The target is a DUF4468 domain-containing protein from Flavobacteriia.

Target sequence: MHKLFLILLVSTFSFSQEKEFTITQIDSIVKTIQPKMESSGILKKNKKTIGGFGNTTYEYKNKLIYSYYTETTKDKEFEFFHYYEFYYINEKPIFIKINIEKSNNKDYSVDAFNINLSETESTSFKEIKNPFLINLRMKLNRIIFDFINKKMPE

Starting nanobody sequence: ELQLVESGGGLVQAGGSLTVSCAASGDIFIIYNMGWSRQAPGKERELVAEITPGRSTNYADTVKGRFTISRDNAKNTLYLQMNSLKPEDTAMYYCAASIFPLGKGENAHWGQGTQVTVSG

Backbone model:
């Protein structure tokens, strides 16, 4: 009797951790619903316009499940297009899709990769000597922090 | 709010070429994924081509190799060059814009469309 009651309590607690969507399921849900929030704006450096940004959030049953951040910038030689997709379970980020496009009149390149956050070791980002990857991680963390706190990233 | 105005549609003979254009105003063009969809009478709307702000492109299989999408971010203009036109390309062509990739979601701004008719 006592052991059975404890088992039921544990099972009930496990059920409160309830249905976790896969990345594919989140994609399917997002196609069927309207965004919760959308925002866009211009990017400036030293009071000059250098590009623009846009972002969108999606909620399912009042919980953040997906968000999208994009920005376009340019320098003297290249245009850069960044877009990041963020996936959430219980409003915690679990997966990020990253696409970075770099182009000019001669050259075009795409860097596309994913970051799995759910059960990665702290060293899955391993101490990275490449400044680009360090700066990207810092940027992603700032964007995620804003989305989780119901703010739209700039 | 973003406003889209298509132009350049018309009547063309099979095997011919035509360029349609879309002028954008009223918002920050360079952050939008842009695309062309088409709808023939009695058919569902079909995404024909899309282009990211960074100029990565994607095409429907039915137009690959014949159509070329491009954008001029300085002029806030989207183009579709259509070559080797066939009667089955006859449709109303709509310009579309979204912060979200068009093939992934349907929350887009739409123009009024421009008619392309391929005869012969």
């Amino acid at each position: 009797m006592h052991k059975l009651f404890l088992i039921l309590l544990v099972s009930t607690f496990s059920f409160s951790q309830e249905k976790e969507f896969t990345i594919t399921q989140i994609d399917s849900i997002v196609k069927t619903i309207q965004p919760k929030m959308e925002s866009s704006g211009i990017l400036k450096k030293n009071k000059k316009t250098i590009g623009g940004f846009g972002n969108t959030t999606y909620e399912y049953k009042n919980k953040l499940i997906y968000s999208y951040y994009t920005e376009t910038t340019k320098d003297k030689e290249f245009e850069f297009f960044h877009y990041y997709e963020f996936y959430y379970i219980n409003e915690k980020p679990i997966f990020i899709k990253i696409n970075i496009e770099k182009s000019n009149n001669k050259d075009y390149s795409v860097d596309a990769f994913n970051i799995n956050l759910s059960e990665t070791e702290s060293t899955s980002f391993k101490e990275i000597k490449n400044p680009f990857l360090i700066n990207l991680r810092m940027k992603l963390n700032r964007i995620i922090f804003d989305f989780i706190n119901k703010k739209m990233p700039e | 709010e973003l406003q889209l105005v298509e132009s350049g549609g018309g009547l063309v003979q099979a095997g011919g070429s035509l360029t349609v254009s879309c002028a954008a105003s009223g918002d920050i063009f360079i952050i939008y994924n842009m695309g062309w969809s088409r709808q023939a009478p009695g058919k569902e709307r079909e995404l024909v081509a899309e282009i990211t702000p960074g100029r990565s492109t994607n095409y429907a299989d039915t137009v690959k190799g014949r159509f070329t999408i491009s954008r001029d971010n300085a002029k806030n203009t989207l183009y579709l060059q259509m070559n080797s036109l066939k009667p089955e390309d006859t449709a109303m062509y709509y310009c579309a814009a979204s912060i979200f990739p068009l093939g992934k979601g349907e929350n887009a701004h739409w123009g009024q469309g421009t008619q392309v008719t391929v005869s012969g």

All structures and outcomes described here are computed predictions, and none has been measured in an experiment.

What does Gly103Ser, in the binder's CDR3 loop (numbered sequentially along the chain), do to the starting design?

Result: It is predicted to strengthen binding. Gly103 has no consistent partner, and serine only grazes target Lys31, so the contacts hardly explain the gain. Serine allows fewer backbone conformations than glycine and may steady the loop. This design becomes the parent, the best so far and the base for further substitutions.

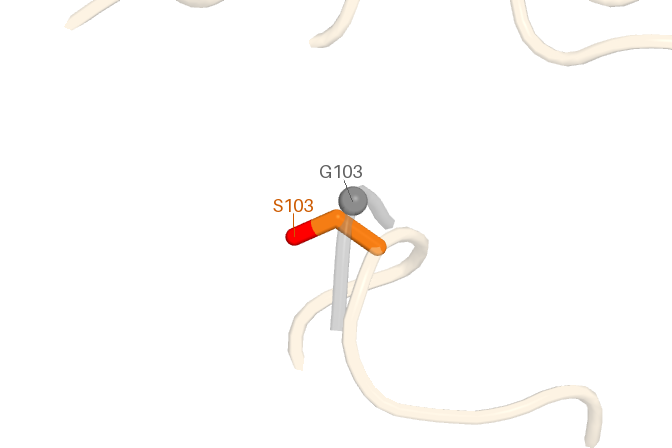
Gly103Ser, with the old residue gray and the new one orange; target residues, blue in close-ups, are too distant to be drawn here. In every panel, a dashed line is a polar contact in that particular model; some don't hold up in repeat predictions, and the text doesn't count them.

How does the binder fare with Ile28Ser in CDR1 and Ile99Pro in CDR3?

Result: It scores far below the parent. In the parent, Ile28 rests on target Gly41 and Ile42, while Ile99 covers target Glu38, Gly54 and Asn55 and makes a backbone hydrogen bond to Tyr68. The variant cannot be placed reliably on the target. Serine gives up hydrophobic surface and proline constrains the backbone, so either could be responsible.

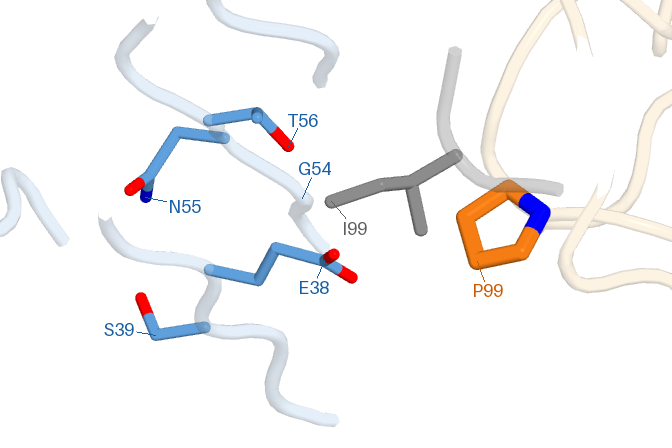
Ile99Pro beside target Glu38, Ser39, Gly54, Asn55 and Thr56.

What happens when Lys104Phe puts an aromatic ring in place of a charge in CDR3?

Result: Binding is predicted to weaken greatly. Lys104 forms a salt bridge with target Glu85, and with phenylalanine there is no dependable model of the complex. That bridge appears to be worth much more than relief from the like charge of nearby target Lys97.

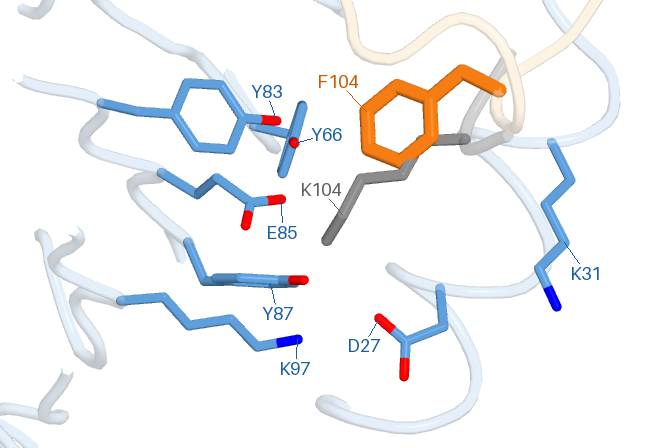
Lys104Phe among target residues including Lys31, Tyr66, Glu85 and Lys97.

What is the effect of Gly54Ala and Ser56Arg together in CDR2?

Result: The design comes out far ahead in the prediction. Both original residues only skim the target. Ala54 now sits against target Phe81 and Glu101, with a backbone hydrogen bond to Tyr83, and the long, positive Arg56 forms a salt bridge with target Glu101. Binder Pro53 gains contact with target Tyr83, although binder Thr52 lets go of Phe81 and Glu101. The pair seems to suit this aromatic and acidic patch, but the credit cannot be divided. Both substitutions pass into the new parent.

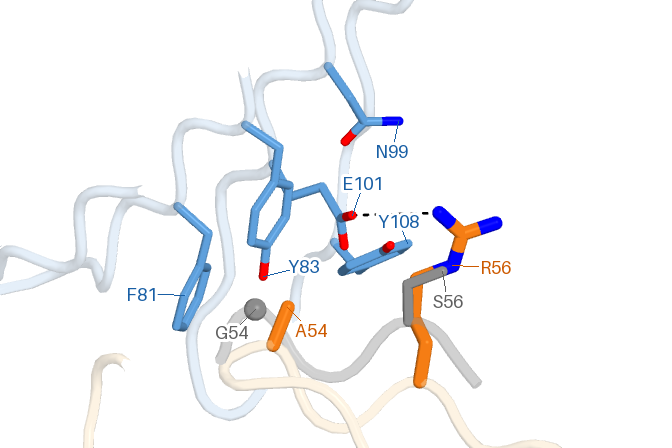
Gly54Ala and Ser56Arg with target Phe81, Tyr83, Asn99, Glu101 and Tyr108.

Where does Ser98Gly, in CDR3, leave the design?

Result: It scores about level with the parent. Ser98 only brushes target Glu38, and glycine has no lasting contact, while neighboring binder Ile99 picks up target Thr56. The serine side chain seems dispensable. The parent stays as it is.

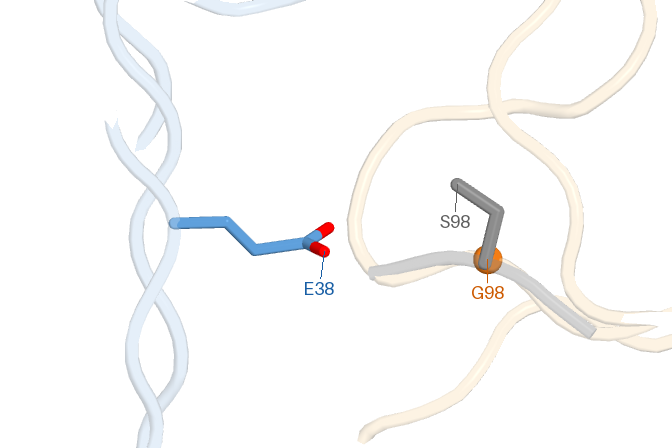
Ser98Gly next to target Glu38.

What follows from Ile30Tyr in CDR1 combined with Gly105Ser and Glu106Arg in CDR3?

Result: The combination is predicted to be harmful. Ile30 lies against target Gly51 and Thr72, its backbone hydrogen-bonded to the latter. In the variant the binder shifts, Tyr30 meets target Lys74 instead, and binder Ile28 and Ile31 lose some of their original packing. Ser105 makes only slight contact, and position 106 trades a backbone hydrogen bond to target Gln34 for packing against Pro35. Tyrosine may be too large for its site, though it is not tested alone.

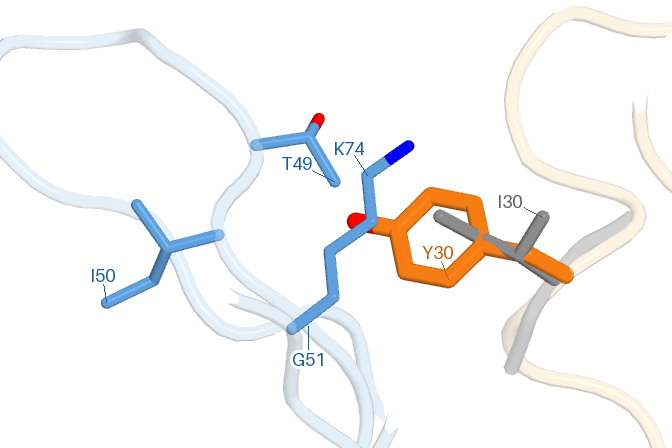
Ile30Tyr near target Thr49, Ile50, Gly51 and Lys74, with the parent overlaid on the variant's pose.

How does Pro101Gly, in CDR3, compare with the parent?

Result: It comes out behind in the prediction. The proline ring rests on target Tyr68, and glycine offers nothing in its place. The links from binder Ala54 to target Tyr83 and from binder Lys104 to target Glu85 also disappear, suggesting that proline's rigidity helps position other parts of the interface.

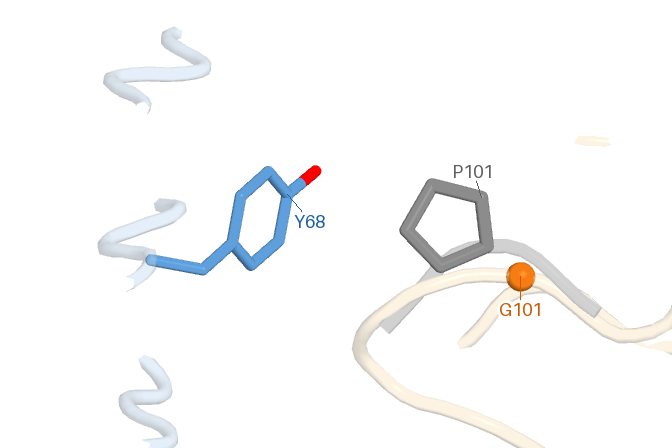
Pro101Gly beside target Tyr68.

What do Arg55Lys in CDR2 and Lys104Glu in CDR3 do?

Result: They are predicted to weaken binding severely. Two salt bridges vanish, from Arg55 to target Glu79 and from Lys104 to target Glu85. Lys55 keeps the charge but finds no steady partner, and Glu104 just reaches target Lys31. Repulsion from Glu85 would fit the need for a positive residue suggested by Lys104Phe, but the lost arginine may matter too.

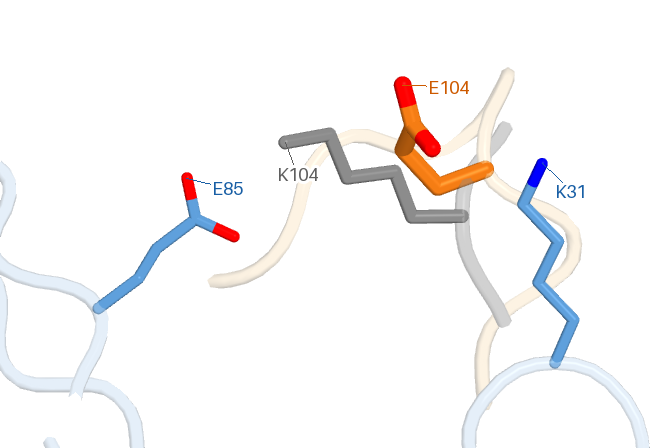
Lys104Glu with target Lys31 and Glu85.

How does CDR2 respond to three aromatic substitutions, Pro53Trp, Ala54Tyr and Arg56Tyr?

Result: The design scores far below the parent. Compact Pro53 and Ala54 fit against target Phe81 and Tyr83, and Arg56 pairs with target Glu101, whereas the variant has no trustworthy placement. Large rings probably crowd this patch, and tyrosine cannot replace the salt bridge.

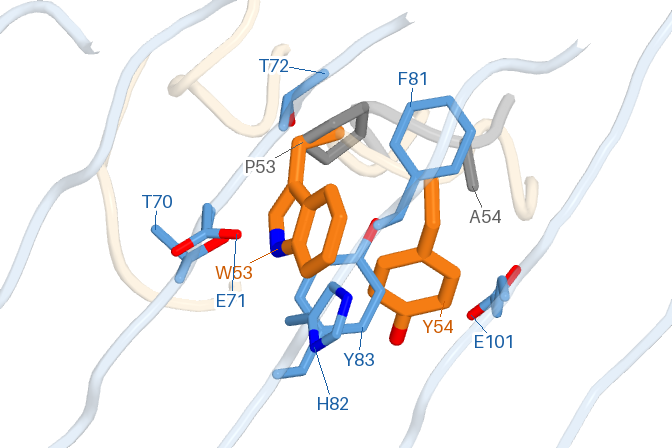
Pro53Trp and Ala54Tyr, overlaid on the parent's pose, near target Thr72, Phe81, Tyr83 and Glu101.

What comes of one substitution in each loop: Asp27Ser in CDR1, Arg56Tyr in CDR2 and Ile99Lys in CDR3?

Result: The prediction puts this design far behind. Binder position 27 loses its hydrogen bond to target Ser40, and Tyr56 lies against target Glu101, Tyr108 and Val110 without a salt bridge. Lys99 gains a salt bridge to target Glu38 and hydrogen bonds to Thr56 and the Asn55 backbone, yet the binder shifts and loses packing at Ile28, Ile30 and Pro53. The new polar contacts apparently cannot repay these losses.

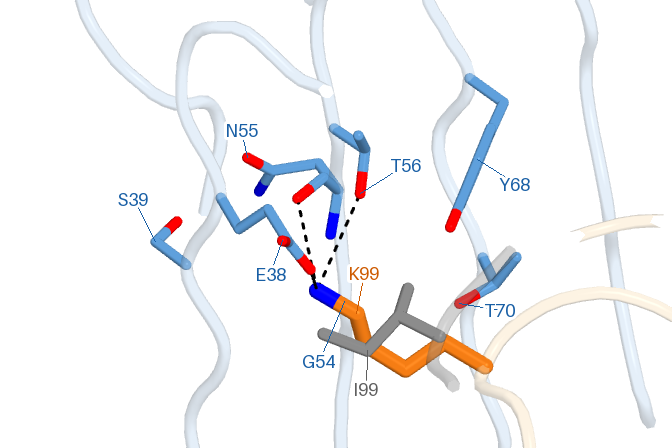
Ile99Lys among target residues including Glu38, Gly54, Asn55 and Thr56.

What happens with Ser98Gly, Phe100Ala and Gly105Gln, all in CDR3?

Result: Together they are predicted to be helpful. Phe100 touches target Val30, Tyr58, Tyr66 and Tyr68, and alanine keeps only Tyr68. However, Gln105 both packs against target Tyr58 and hydrogen-bonds to it, where glycine made only glancing contacts. Removing the ring may make room for the glutamine. Ser98Gly was neutral alone, which points to the other two without separating them. All three are carried into the new parent.

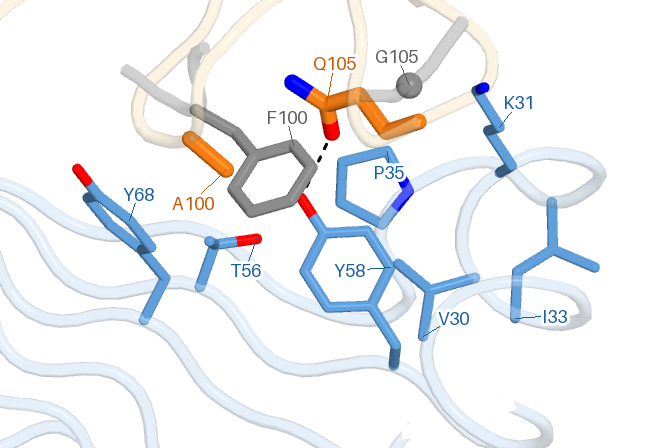
Phe100Ala and Gly105Gln with target residues including Val30, Lys31, Tyr58 and Tyr68.

What does Ile99Pro do by itself in this CDR3?

Result: It is predicted to be very harmful. Ile99 spans target Glu38, Gly54, Asn55 and Thr56, but proline moves to target Tyr68 and Thr70. The binder shifts, and CDR1 loses contacts with target Ser40 and Gly41. Isoleucine seems to hold the binder in register on the target's strands, and its replacement could be enough to explain the earlier result with Ile28Ser.

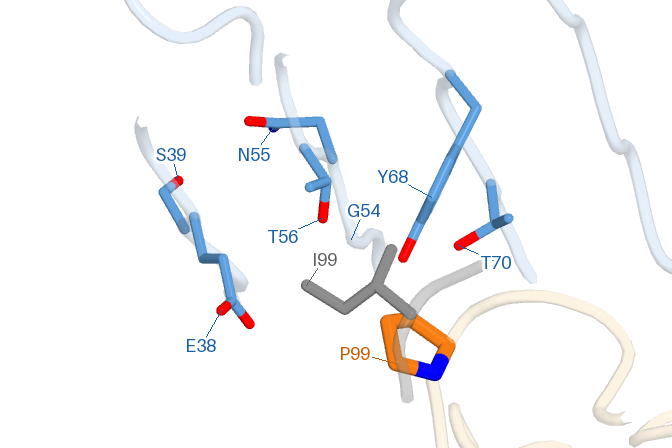
Ile99Pro with target residues including Glu38, Gly54, Tyr68 and Thr70.

How do the CDR3 substitutions Gln105Gly and Asn107Tyr fare?

Result: This pair scores below the parent. Gly105 loses the hydrogen bond and close packing with target Tyr58, and binder Glu106 and Ala108 lose contacts with target Lys31 and Gln34, respectively. Tyr107 keeps the backbone hydrogen bond that asparagine makes to target Gln34. The missing glutamine is therefore the likelier cause, though it is not isolated.

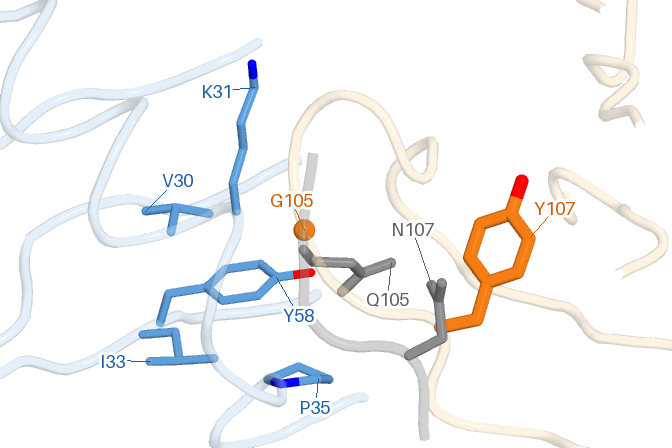
Gln105Gly and Asn107Tyr near target Val30, Lys31, Ile33, Pro35 and Tyr58.

What is the effect of Ile31Ser in CDR1 with Thr52Glu in CDR2?

Result: Binding is predicted to weaken sharply. Ile31 covers target Gly52 and Phe53, which the small, polar serine scarcely reaches. Thr52 makes only light contact with target Tyr83, and its replacement brings a negative charge close to target Glu101. Lost packing and repulsion may both contribute.

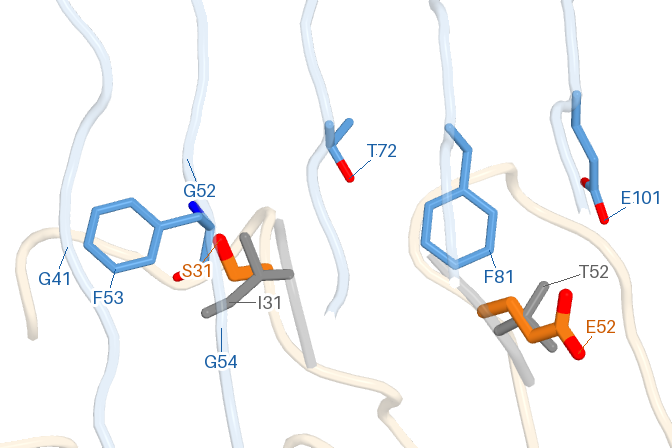
Ile31Ser and Thr52Glu with target residues including Gly52, Phe53, Phe81 and Glu101.

What if the only substitution is Ile31Leu, in CDR1?

Result: The design comes out far behind in the prediction. Leucine still covers target Gly52 and Phe53 and adds Glu71. However, binder Ile30 loses its packing on target Gly51 and its hydrogen bond to Thr72, and binder Ile28 leaves target Ser40. Moving the side chain's branch point seems to unsettle its neighbors, although the contacts only partly explain so large a drop.

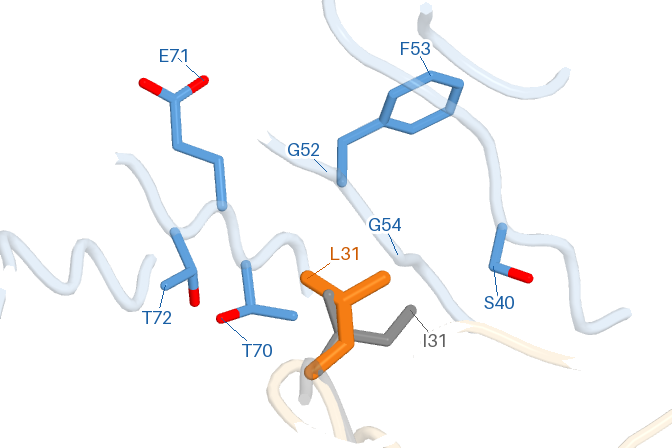
Ile31Leu beside target residues including Gly52, Phe53, Glu71 and Thr72.

Where does a CDR3 carrying Ile99Leu, Ala100Phe and Gln105Gly stand?

Result: It scores far below the parent. Of isoleucine's target partners, Leu99 retains only Gly54. Phe100 lies against target Tyr68, Tyr83 and Glu85, Gly105 loses target Tyr58, and the binder shifts at the cost of CDR1 contacts. An earlier parent carried Phe100 and Gly105, which casts suspicion on leucine without proving it responsible.

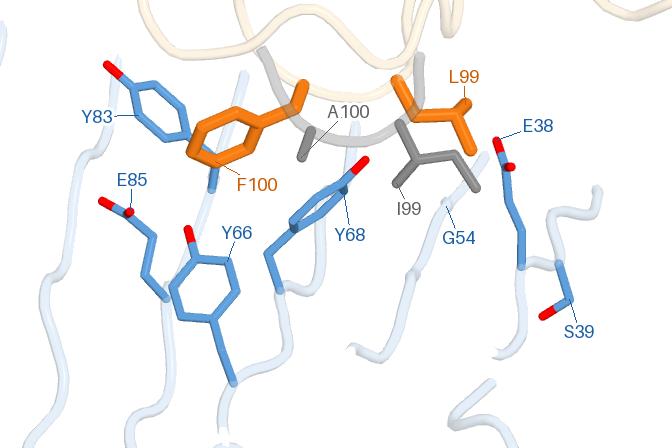
Ile99Leu and Ala100Phe with target residues including Gly54, Tyr68, Tyr83 and Glu85.

What do Asp27Ser in CDR1, Pro53Ile in CDR2 and Ser103Arg in CDR3 do together?

Result: They are predicted to be strongly harmful. The binder adopts a different pose, with Ser27 no longer bonded to target Ser40. Position 53 leaves target Phe81 and Tyr83 for Thr72, Thr73 and Lys74, while position 103, formerly near target Lys31, forms a salt bridge with target Glu101. That bridge belongs to another arrangement, so it cannot be counted as an addition to the parent's interface.

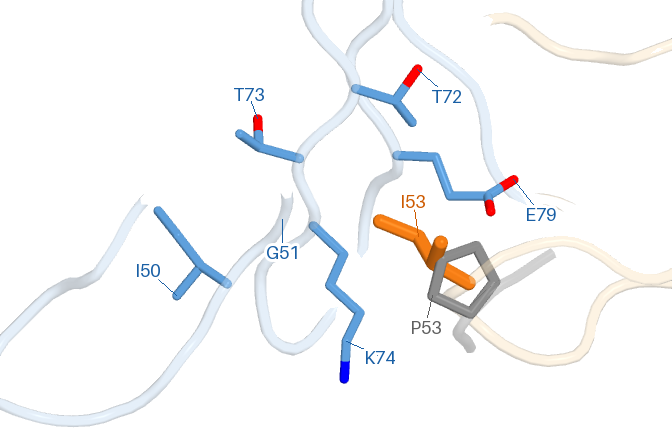
Pro53Ile near target Thr72, Thr73 and Lys74, with the parent overlaid on the variant's pose.

The best design overall carries Gly54Ala, Ser56Arg, Ser98Gly, Phe100Ala, Gly103Ser and Gly105Gln. It scores far above the start, and its interface is predicted with confidence.

Final sequence: ELQLVESGGGLVQAGGSLTVSCAASGDIFIIYNMGWSRQAPGKERELVAEITPARRTNYADTVKGRFTISRDNAKNTLYLQMNSLKPEDTAMYYCAAGIAPLSKQENAHWGQGTQVTVSG

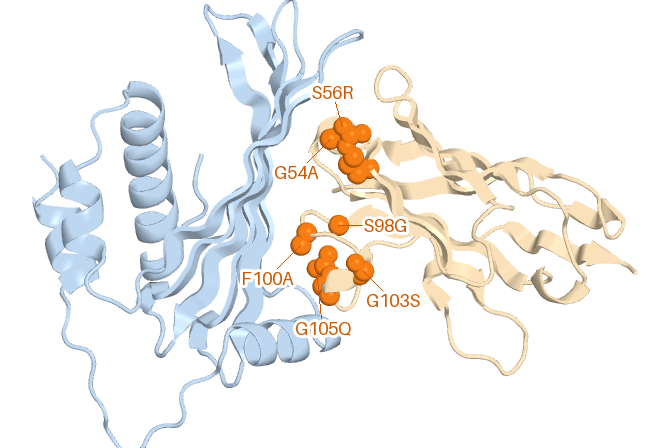
The final complex, with the target pale blue, the binder pale orange and the side chains that differ from the start as orange spheres.

Against this target, the predictions favor isoleucines at binder positions 28, 30, 31 and 99, lying over strands where target Gly41, Gly51, Gly52 and Gly54 leave room for close packing. The evidence is clearest at 31, where even leucine scores poorly, and at 99. In CDR2 they favor compact Pro53 and Ala54 against target Phe81 and Tyr83. Positive side chains belong opposite the target's acids: binder Arg55 at Glu79, Arg56 at Glu101 and Lys104 at Glu85. In CDR3 they favor Pro101 on target Tyr68, with a small Ala100 accompanied by a Gln105 that hydrogen-bonds to target Tyr58.

The predictions disfavor removing the charge at binder position 104 or the proline at 101. Designs with large rings in CDR2 or at 30, or with an acid at 52, also fall behind, though these appear only in combinations. New contacts that come with a displaced binder are a poor trade for keeping all three loops seated.